# Editing a nanobody against a Devosia SRPBCC protein

A tryptophan on a β-strand, with a phenylalanine, an isoleucine and a tyrosine for company, marked the binding site on this target, an SRPBCC family protein from Devosia sp. The binder was a 118-residue nanobody. All the structures and outcomes here came from computational prediction, and none was measured.

Target sequence, possibly one domain of the protein: MSSEAISIVIEQPFDEVYRFLVDPLNFPSWGPAQSSDMRHLGAGDWLVDFQKGPMILRFTEPNLYGVLDYRIFRPGDAPGHLVSVRLLPVGEACELTMIWRQRLGVGDQQFAAECIGIRGYFARLKTLLEADAGD

Starting nanobody: QVQLVESGGGLVQAGGSLRLSCAASGSIFSNNVMGWYRQAPGKERELVAAIGSEGDDTYYADSVKGRFTISRDNAKNTVYLQMNSLKPEDTAVYYCAAILVEPDYDYWGQGTQVTVSS

In silico complex, binder last:
Amino acid sequence: MSSEAISIVIEQPFDEVYRFLVDPLNFPSWGPAQSSDMRHLGAGDWLVDFQKGPMILRFTEPNLYGVLDYRIFRPGDAPGHLVSVRLLPVGEACELTMIWRQRLGVGDQQFAAECIGIRGYFARLKTLLEADAGD
Amino acid sequence: QVQLVESGGGLVQAGGSLRLSCAASGSIFSNNVMGWYRQAPGKERELVAAIGSEGDDTYYADSVKGRFTISRDNAKNTVYLQMNSLKPEDTAVYYCAAILVEPDYDYWGQGTQVTVSS
């Protein structure tokens, strides 16, 4: 069983990046959601359409430590495993890190492809957030 | 309805080349990793190559590195596999796929046969 720490530096202040990321309504602009239509189910739970149907995203409550952990699972299923996500200040910028774990039944080749996908989402997020800073 | 349609397979002599194409319909192509799997008779399906949504991040199986090249044309919703220096061991059905990072389901095409004669 492998894991990868996937990181990207975002040349924007920690507070601005955290405020963007902690708001579930911003997830569709950079993440794997099929549409921008998110429905709040209560607490940190949001119903989101993915390519193969609806999923529940359970977000960690806003906090002072840069924690952005989440779970994702199908309605009616037990919650999925926690995906660890941290935002850390680095000088005037910040670094986003996700620990992506190779799940049981996922081969090494599939796991490598998943990591490519996550790096793509991080690159999109960086481009999105830094476009406003160019002014 | 989502579809992935492969083309470009066929019979080729060892040392030859083929180019596979996969046209995607619907929204499956955008923002997803695209890839090629293959399955030879009596073997497990394996990921041959994959390419990130921006085209700059790639994966290749060790058995094809230096011989195969994956590329994508996002304007045409098409992914390609250029296969050079083909070997009899490359004989398989090749499947185009959209590889989803969660939930854990991929979309697959019907496959195209590649046969490399010695």
């Amino acid at each position: 069983m492998s894991s990868e720490a996937i990181s990207i530096v975002i040349e924007q202040p920690f507070d601005e990046v955290y405020r963007f990321l902690v708001d579930p309504l911003n997830f569709p602009s950079w993440g794997p959601a099929q549409s921008s239509d998110m429905r709040h189910l209560g607490a940190g739970d949001w119903l989101v359409d993915f390519q193969k149907g609806p999923m529940i995203l359970r977000f960690t409550e806003p906090n002072l430590y840069g924690v952005l952990d989440y779970r994702i699972f199908r309605p009616g299923d037990a919650p999925g495993h926690l995906v660890s996500v941290r935002l850390l200040p680095v000088g005037e910028a910040c670094e986003l890190t996700m620990i992506w774990r190779q799940r049981l039944g996922v081969g090494d080749q599939q796991f490598a492809a998943e990591c490519i996908g996550i790096r793509g989402y991080f690159a999109r997020l960086k481009t999105l957030l830094e476009a406003d800073a160019g002014d | 309805q989502v579809q992935l349609v492969e083309s470009g397979g066929g019979l080729v002599q060892a040392g030859g080349s083929l180019r596979l194409s996969c046209a995607a319909s619907g929204s499956i192509f955008s923002n997803n990793v695209m890839g090629w799997y293959r399955q030879a008779p009596g073997k497990e399906r394996e990921l041959v190559a994959a390419i990130g949504s921006e085209g700059d991040d790639t994966y290749y199986a060790d058995s094809v590195k230096g011989r195969f090249t994956i590329s994508r044309d996002n304007a045409k919703n098409t992914v390609y596999l250029q296969m050079n220096s083909l070997k009899p061991e490359d004989t398989a059905v090749y499947y185009c796929a959209a590889i989803l990072v969660e939930p854990d389901y991929d979309y697959w095409g019907q496959g195209t046969q590649v046969t490399v004669s010695s």

Numbering runs sequentially along each chain, not by an antibody scheme. In the starting model, the nanobody's CDR3 loop reached that tryptophan, target W100, while CDR1, CDR2 and part of the framework lay along the target helix running from Q109 to R124. Each mutant was built on the incumbent, the best design so far, and compared with it.

## I99E + Y107F

Both edits fell in CDR3. I99 rested on target A113, while Y107 lay against target Q51 and K52 and hydrogen-bonded to the Q51 backbone.

The pair was predicted to weaken binding greatly and was dropped. E99 only grazed A113, and F107, lacking a hydroxyl, kept just the packing against Q51. Binder V101 also lost touch with target E114. A carboxylate probably sat poorly beside an alanine and near an acidic residue, although the two edits cannot be separated.

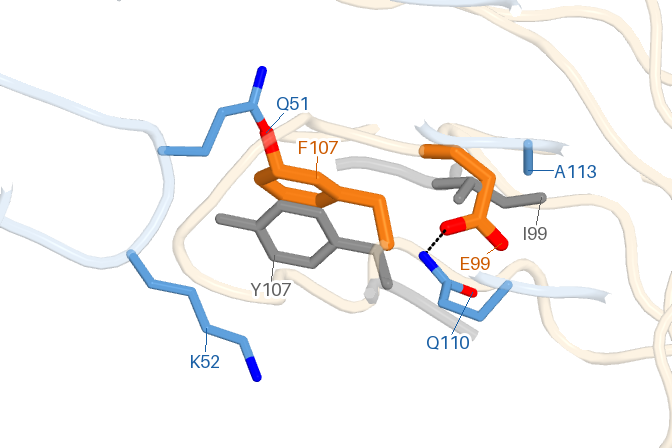
Y107F and I99E near target Q51, K52, Q110 and A113, with old side chains in gray, new ones in orange and target residues in blue. Throughout, dashed lines are the polar contacts of just the one model drawn; the text goes by what most predictions agree on, which may be fewer bonds.

## S30T

S30, in CDR1, had no consistent contact with the target.

Threonine left predicted binding about the same, and the incumbent stayed. T30 found no steady partner either, so its extra methyl group apparently had little to do.

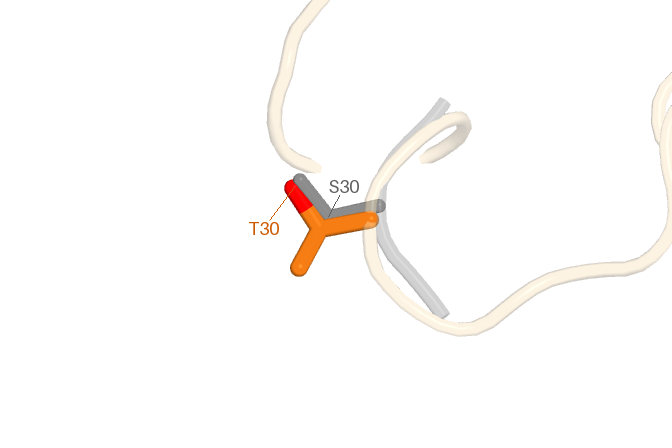
S30T, with no target residue close enough to be drawn.

## Y105D

The CDR3 residue Y105 leaned against target K52.

Aspartate was expected neither to help nor to hurt, and was not kept. D105 still touched K52 and added a backbone hydrogen bond, but formed no salt bridge. The aromatic ring seemed dispensable here.

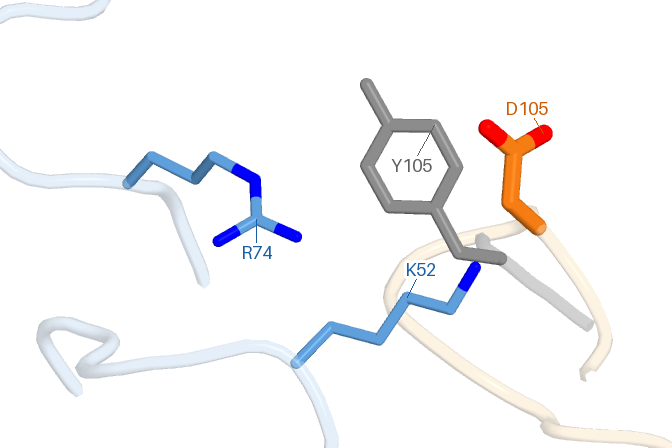
Y105D beside target K52 and R74.

## G52E

G52, in CDR2, just brushed I116 on the target helix.

The result was a large predicted loss, and the glycine stayed. E52 pressed against I116, while in CDR3, E102 lost target W100 and P103 lost target F50. A long, charged side chain probably fitted badly against the isoleucine and disturbed how the nanobody sat.

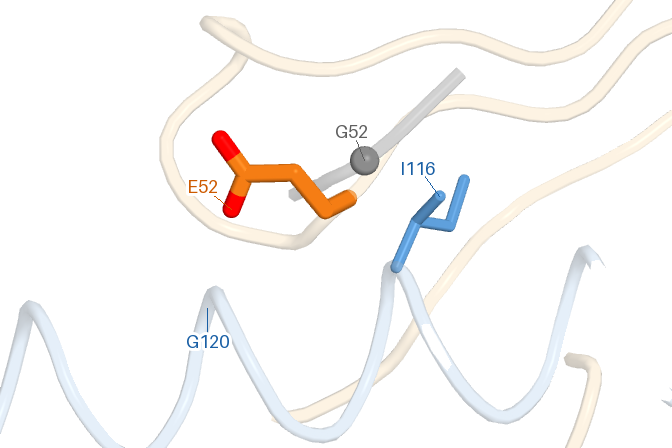
G52E with target I116 and G120.

## I51D + Y59I

In CDR2, I51 made only glancing contact with target I116. Y59 hydrogen-bonded to target Q109 and lay against it and A112.

Predicted binding hardly moved, so the incumbent held. D51 had no steady contact, while I59 spread across target Q109, A112, A113 and I116. The pose shifted, bringing CDR1 to target A33 and Y121 but breaking the salt bridge between binder D57 and target R119. New nonpolar contacts may simply have offset lost polar ones.

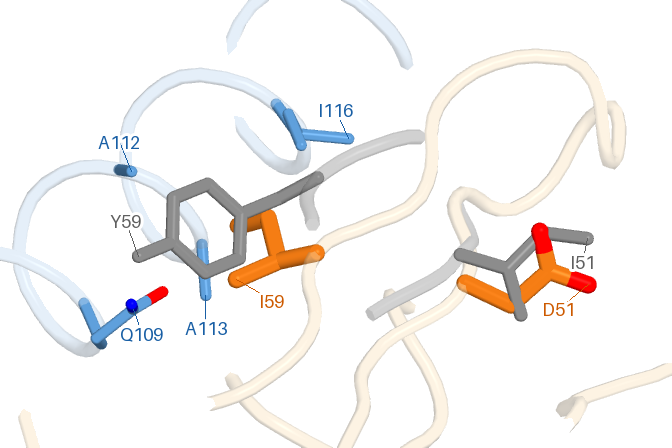
Y59I and I51D by target Q109, A112, A113 and I116.

## S30T + E102L

S30T returned alongside an edit in CDR3, where E102 held its acidic side chain against target I72 and W100.

This mutant was predicted to improve binding and became the incumbent. L102 settled against target F50 and I72, while T30 skimmed target A33. Nearby, binder L100 moved from target Q51 to P32, and Y105 reached target F50. Since S30T alone had changed little, the leucine was the likely source of the gain: it suits a hydrophobic patch that offers a carboxylate little compensation for shedding water.

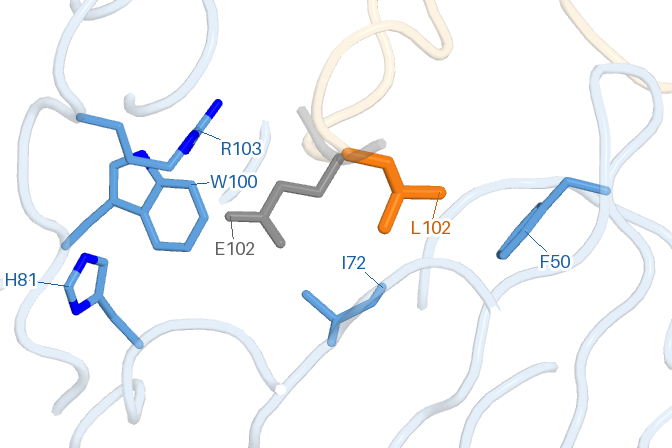
E102L among target F50, I72, H81, W100 and R103.

## L100F + L102M

In CDR3, L100 now touched target P32 and Q34, and L102 touched target F50 and I72.

The swaps made no real difference to predicted binding and were set aside. F100 kept Q34 but lost P32, and M102 kept both of the leucine's partners. Position 102 seemed to need hydrophobic character more than one exact shape.

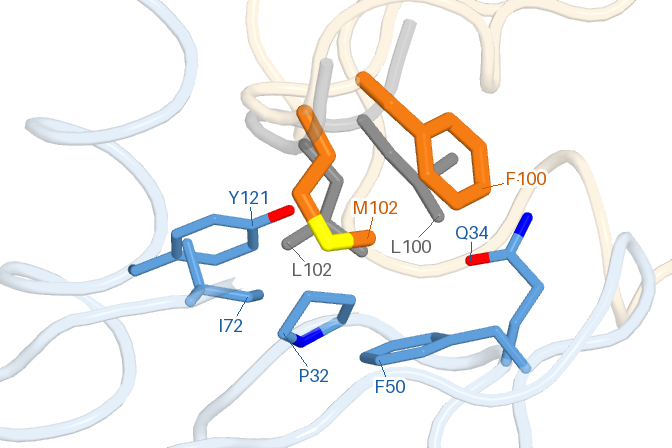
L102M and L100F with target P32, Q34, F50, I72 and Y121.

## L100V + D104P

These CDR3 edits shortened L100, the neighbor of target P32 and Q34, and replaced D104, which now formed a salt bridge with target R74.

The prediction was again roughly level, leaving the incumbent in place. V100 had no steady contact, and P104 lay against target R103. Binder L102 traded target F50 and I72 for Y121, while P103 picked up F50. The loop may have compensated by redistributing its contacts.

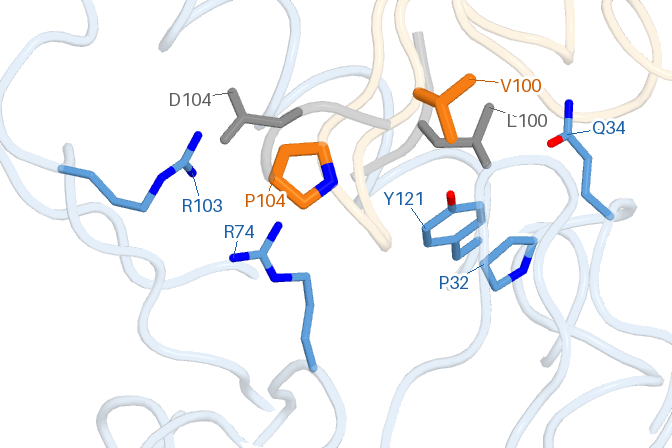
L100V and D104P near target P32, Q34, R74, R103 and Y121.

## E54D + V101P

E54, in CDR2, had started out paired with target R124 but by now had no stable partner. V101 sat in the heart of the site, against target W100, E114, G117, I118 and Y121.

Together the edits were predicted to boost binding, and both were carried forward. D54 remained unpartnered, P101 kept W100, E114 and Y121, and binder D106 gained a salt bridge to target K52. The contacts alone do not explain the gain. Proline may have stiffened CDR3 in a favorable shape, but neither edit was tested alone.

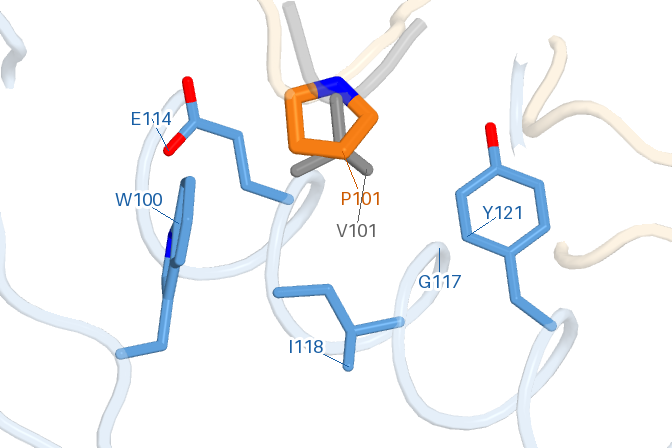
V101P with target W100, E114, G117, I118 and Y121.

## I28L

I28, in CDR1, lightly touched target Q34.

Leucine was neutral in the prediction and was not adopted. It grazed target Q34 and Q51, probably too loosely for the change in branching to matter.

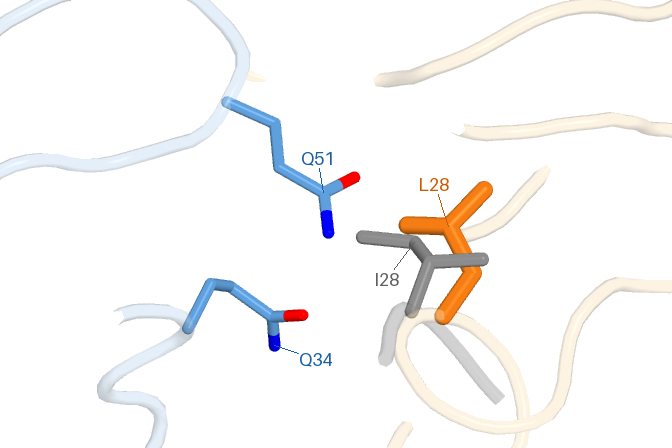
I28L near target Q34 and Q51.

## N31D + I51F

N31, in CDR1, lay against target R124 and hydrogen-bonded to it. I51, in CDR2, still only brushed target I116.

This combination was expected to hurt binding and was discarded. D31 touched target Q34 and formed a salt bridge with R124, as did binder D54. F51 made no steady contact, and binder P103 lost target I72. Exposed salt bridges often contribute little, and the bulky ring may have strained the base of CDR2, but either edit could have been responsible.

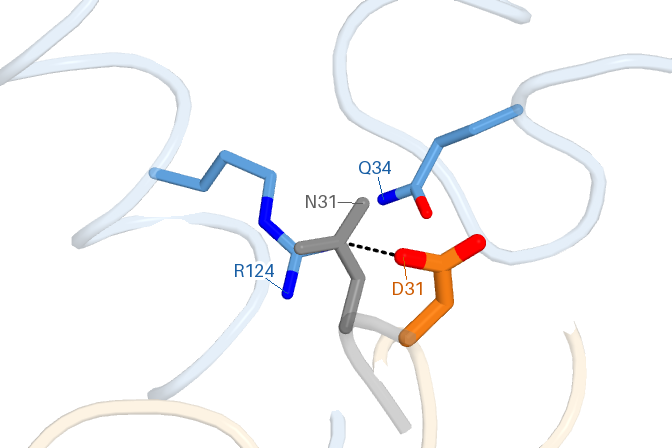
N31D with target Q34 and R124.

## V33A

V33, in CDR1, rested on I116 of the target helix.

Trimming it to alanine was predicted to strengthen binding, making this mutant the incumbent. Binder A33 only skimmed target A113, I116 and G117, but its neighbors rearranged. Binder N31 left target R124 to lie against Y121 and hydrogen-bond to the G31 backbone, while binder I99 gained target E114. The smaller side chain probably let the nanobody sit more snugly against the helix.

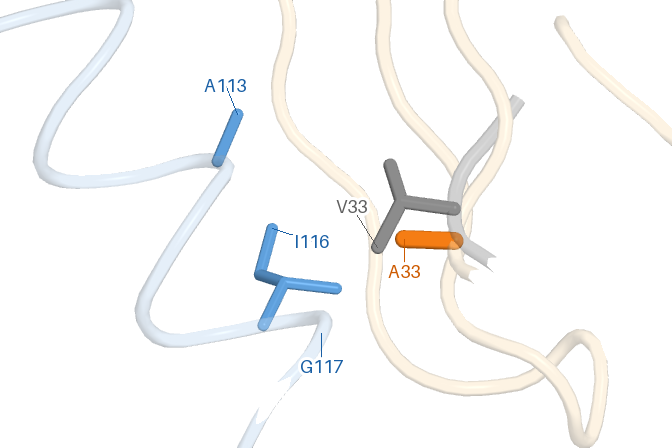
V33A facing target A113, I116 and G117.

## N31Y + N32F

Both CDR1 asparagines now made hydrogen bonds, N31 to the backbone of target G31 and N32 to target Y121. N31 also leaned on Y121.

The aromatic replacements were predicted to impair binding and were not kept. Y31 turned to target R124, and F32 lay on target P32 and Q34. Both original hydrogen bonds disappeared, as did contacts from binder P101 to target I118 and from L102 to target R103. The rings probably cost a polar fit that their packing could not repay.

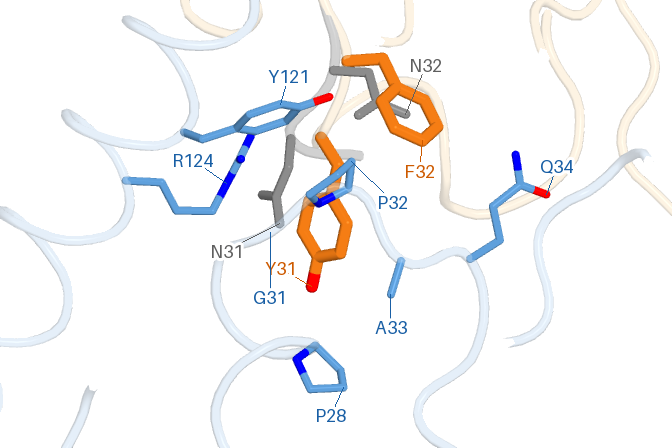
N31Y and N32F amid target P28, G31, P32, A33, Q34, Y121 and R124.

## P103V

The CDR3 residue P103 touched target M55 and I72.

Valine left the prediction essentially unchanged, and the proline stayed. V103 reached target F27, P32, F50 and I72, and binder L102 gained target F27 and W30. However, P101 lost target Y121 and I99 lost target A113, so the loop seemed to exchange one hydrophobic fit for a comparable one.

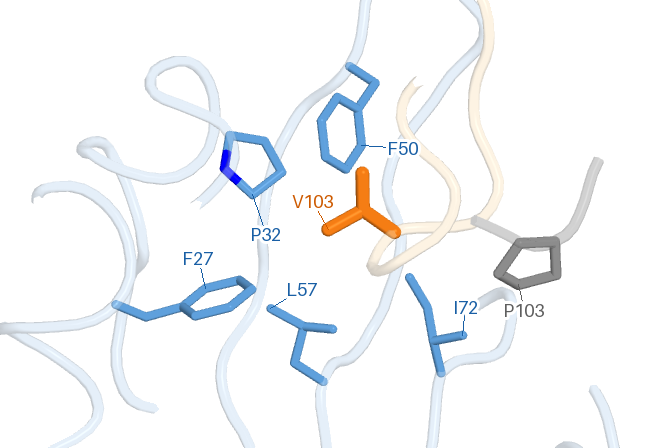
P103V with target F27, P32, F50, L57 and I72, the old binder laid onto the new pose.

## D54N + Y107H

D54, in CDR2, grazed target A123. Y107, in CDR3, lay against target Q51, by now without its hydrogen bond.

No clear predicted gain or loss followed, and the incumbent remained. N54 and H107 kept the same partners, suggesting that neither the acid's charge nor the tyrosine's hydroxyl mattered much in this pose.

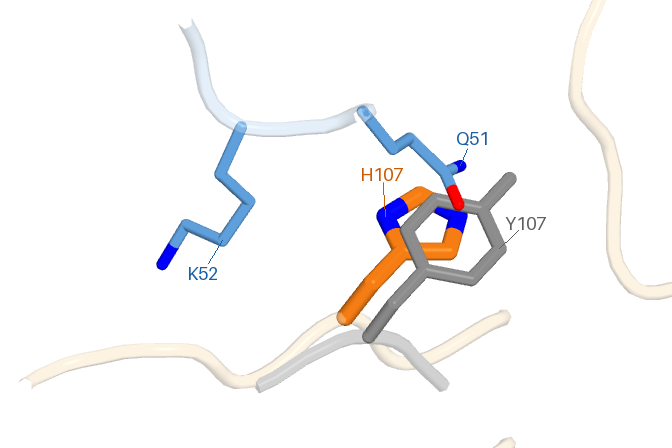
Y107H beside target Q51 and K52.

## Y59H

Y59, in CDR2, now simply rested against target Q109.

Histidine was expected to bind about equally well and was not retained. H59 hydrogen-bonded to Q109 and also touched target A112. As with the earlier mutant carrying isoleucine here, this end of the helix seemed tolerant.

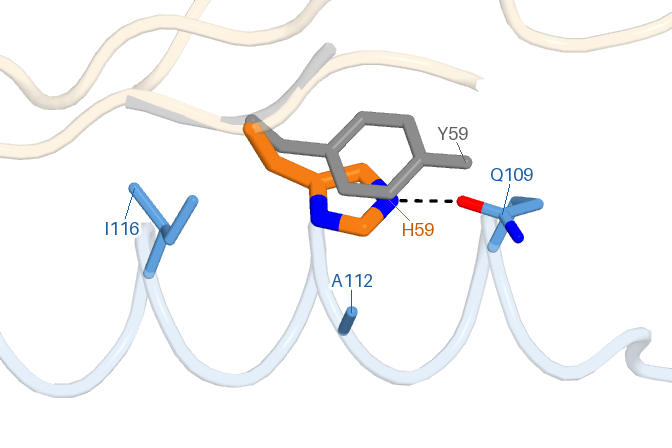
Y59H near target Q109, A112 and I116.

## What this target wants

The best design combined S30T + V33A + E54D + V101P + E102L. It showed a large predicted gain over the start, and its interface was modelled with confidence.

Final nanobody: QVQLVESGGGLVQAGGSLRLSCAASGSIFTNNAMGWYRQAPGKERELVAAIGSDGDDTYYADSVKGRFTISRDNAKNTVYLQMNSLKPEDTAVYYCAAILPLPDYDYWGQGTQVTVSS

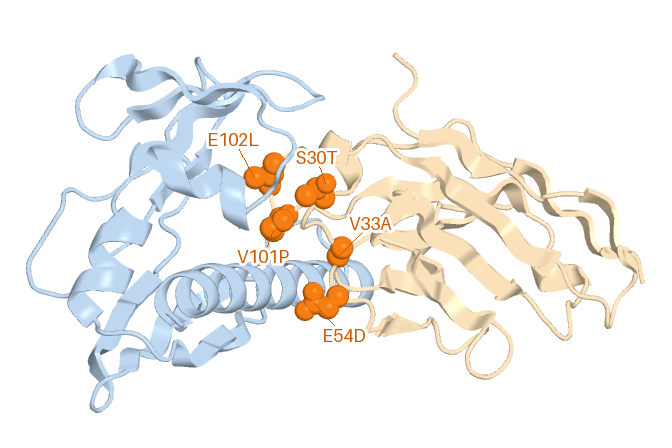
The final complex, with the target in pale blue, the nanobody in pale orange and the side chains that differ from the start as orange spheres.

The predictions favored a nonpolar CDR3 tip. Binder P101 sat against target W100, E114, I118 and Y121. Position 102 suited leucine or methionine against target F50 and I72, and position 103 accepted proline or valine.

Along the target helix, they favored small side chains near I116, namely alanine at binder position 33 and glycine at 52, with isoleucine at 99 over target A113. Polar contacts framed this core: binder N31 with the target G31 backbone, N32 with target Y121, Y37 with target Q110, and D57 with target R119. Binder positions 28, 54, 59 and 105 appeared forgiving.

The predictions argued against glutamate at binder position 52 and, less directly, at 99 and 102. They also disfavored aromatic rings at 31 and 32 together, and N31D + I51F despite its new salt bridges. Matching size and polarity to the site did more for predicted binding than simply adding contacts.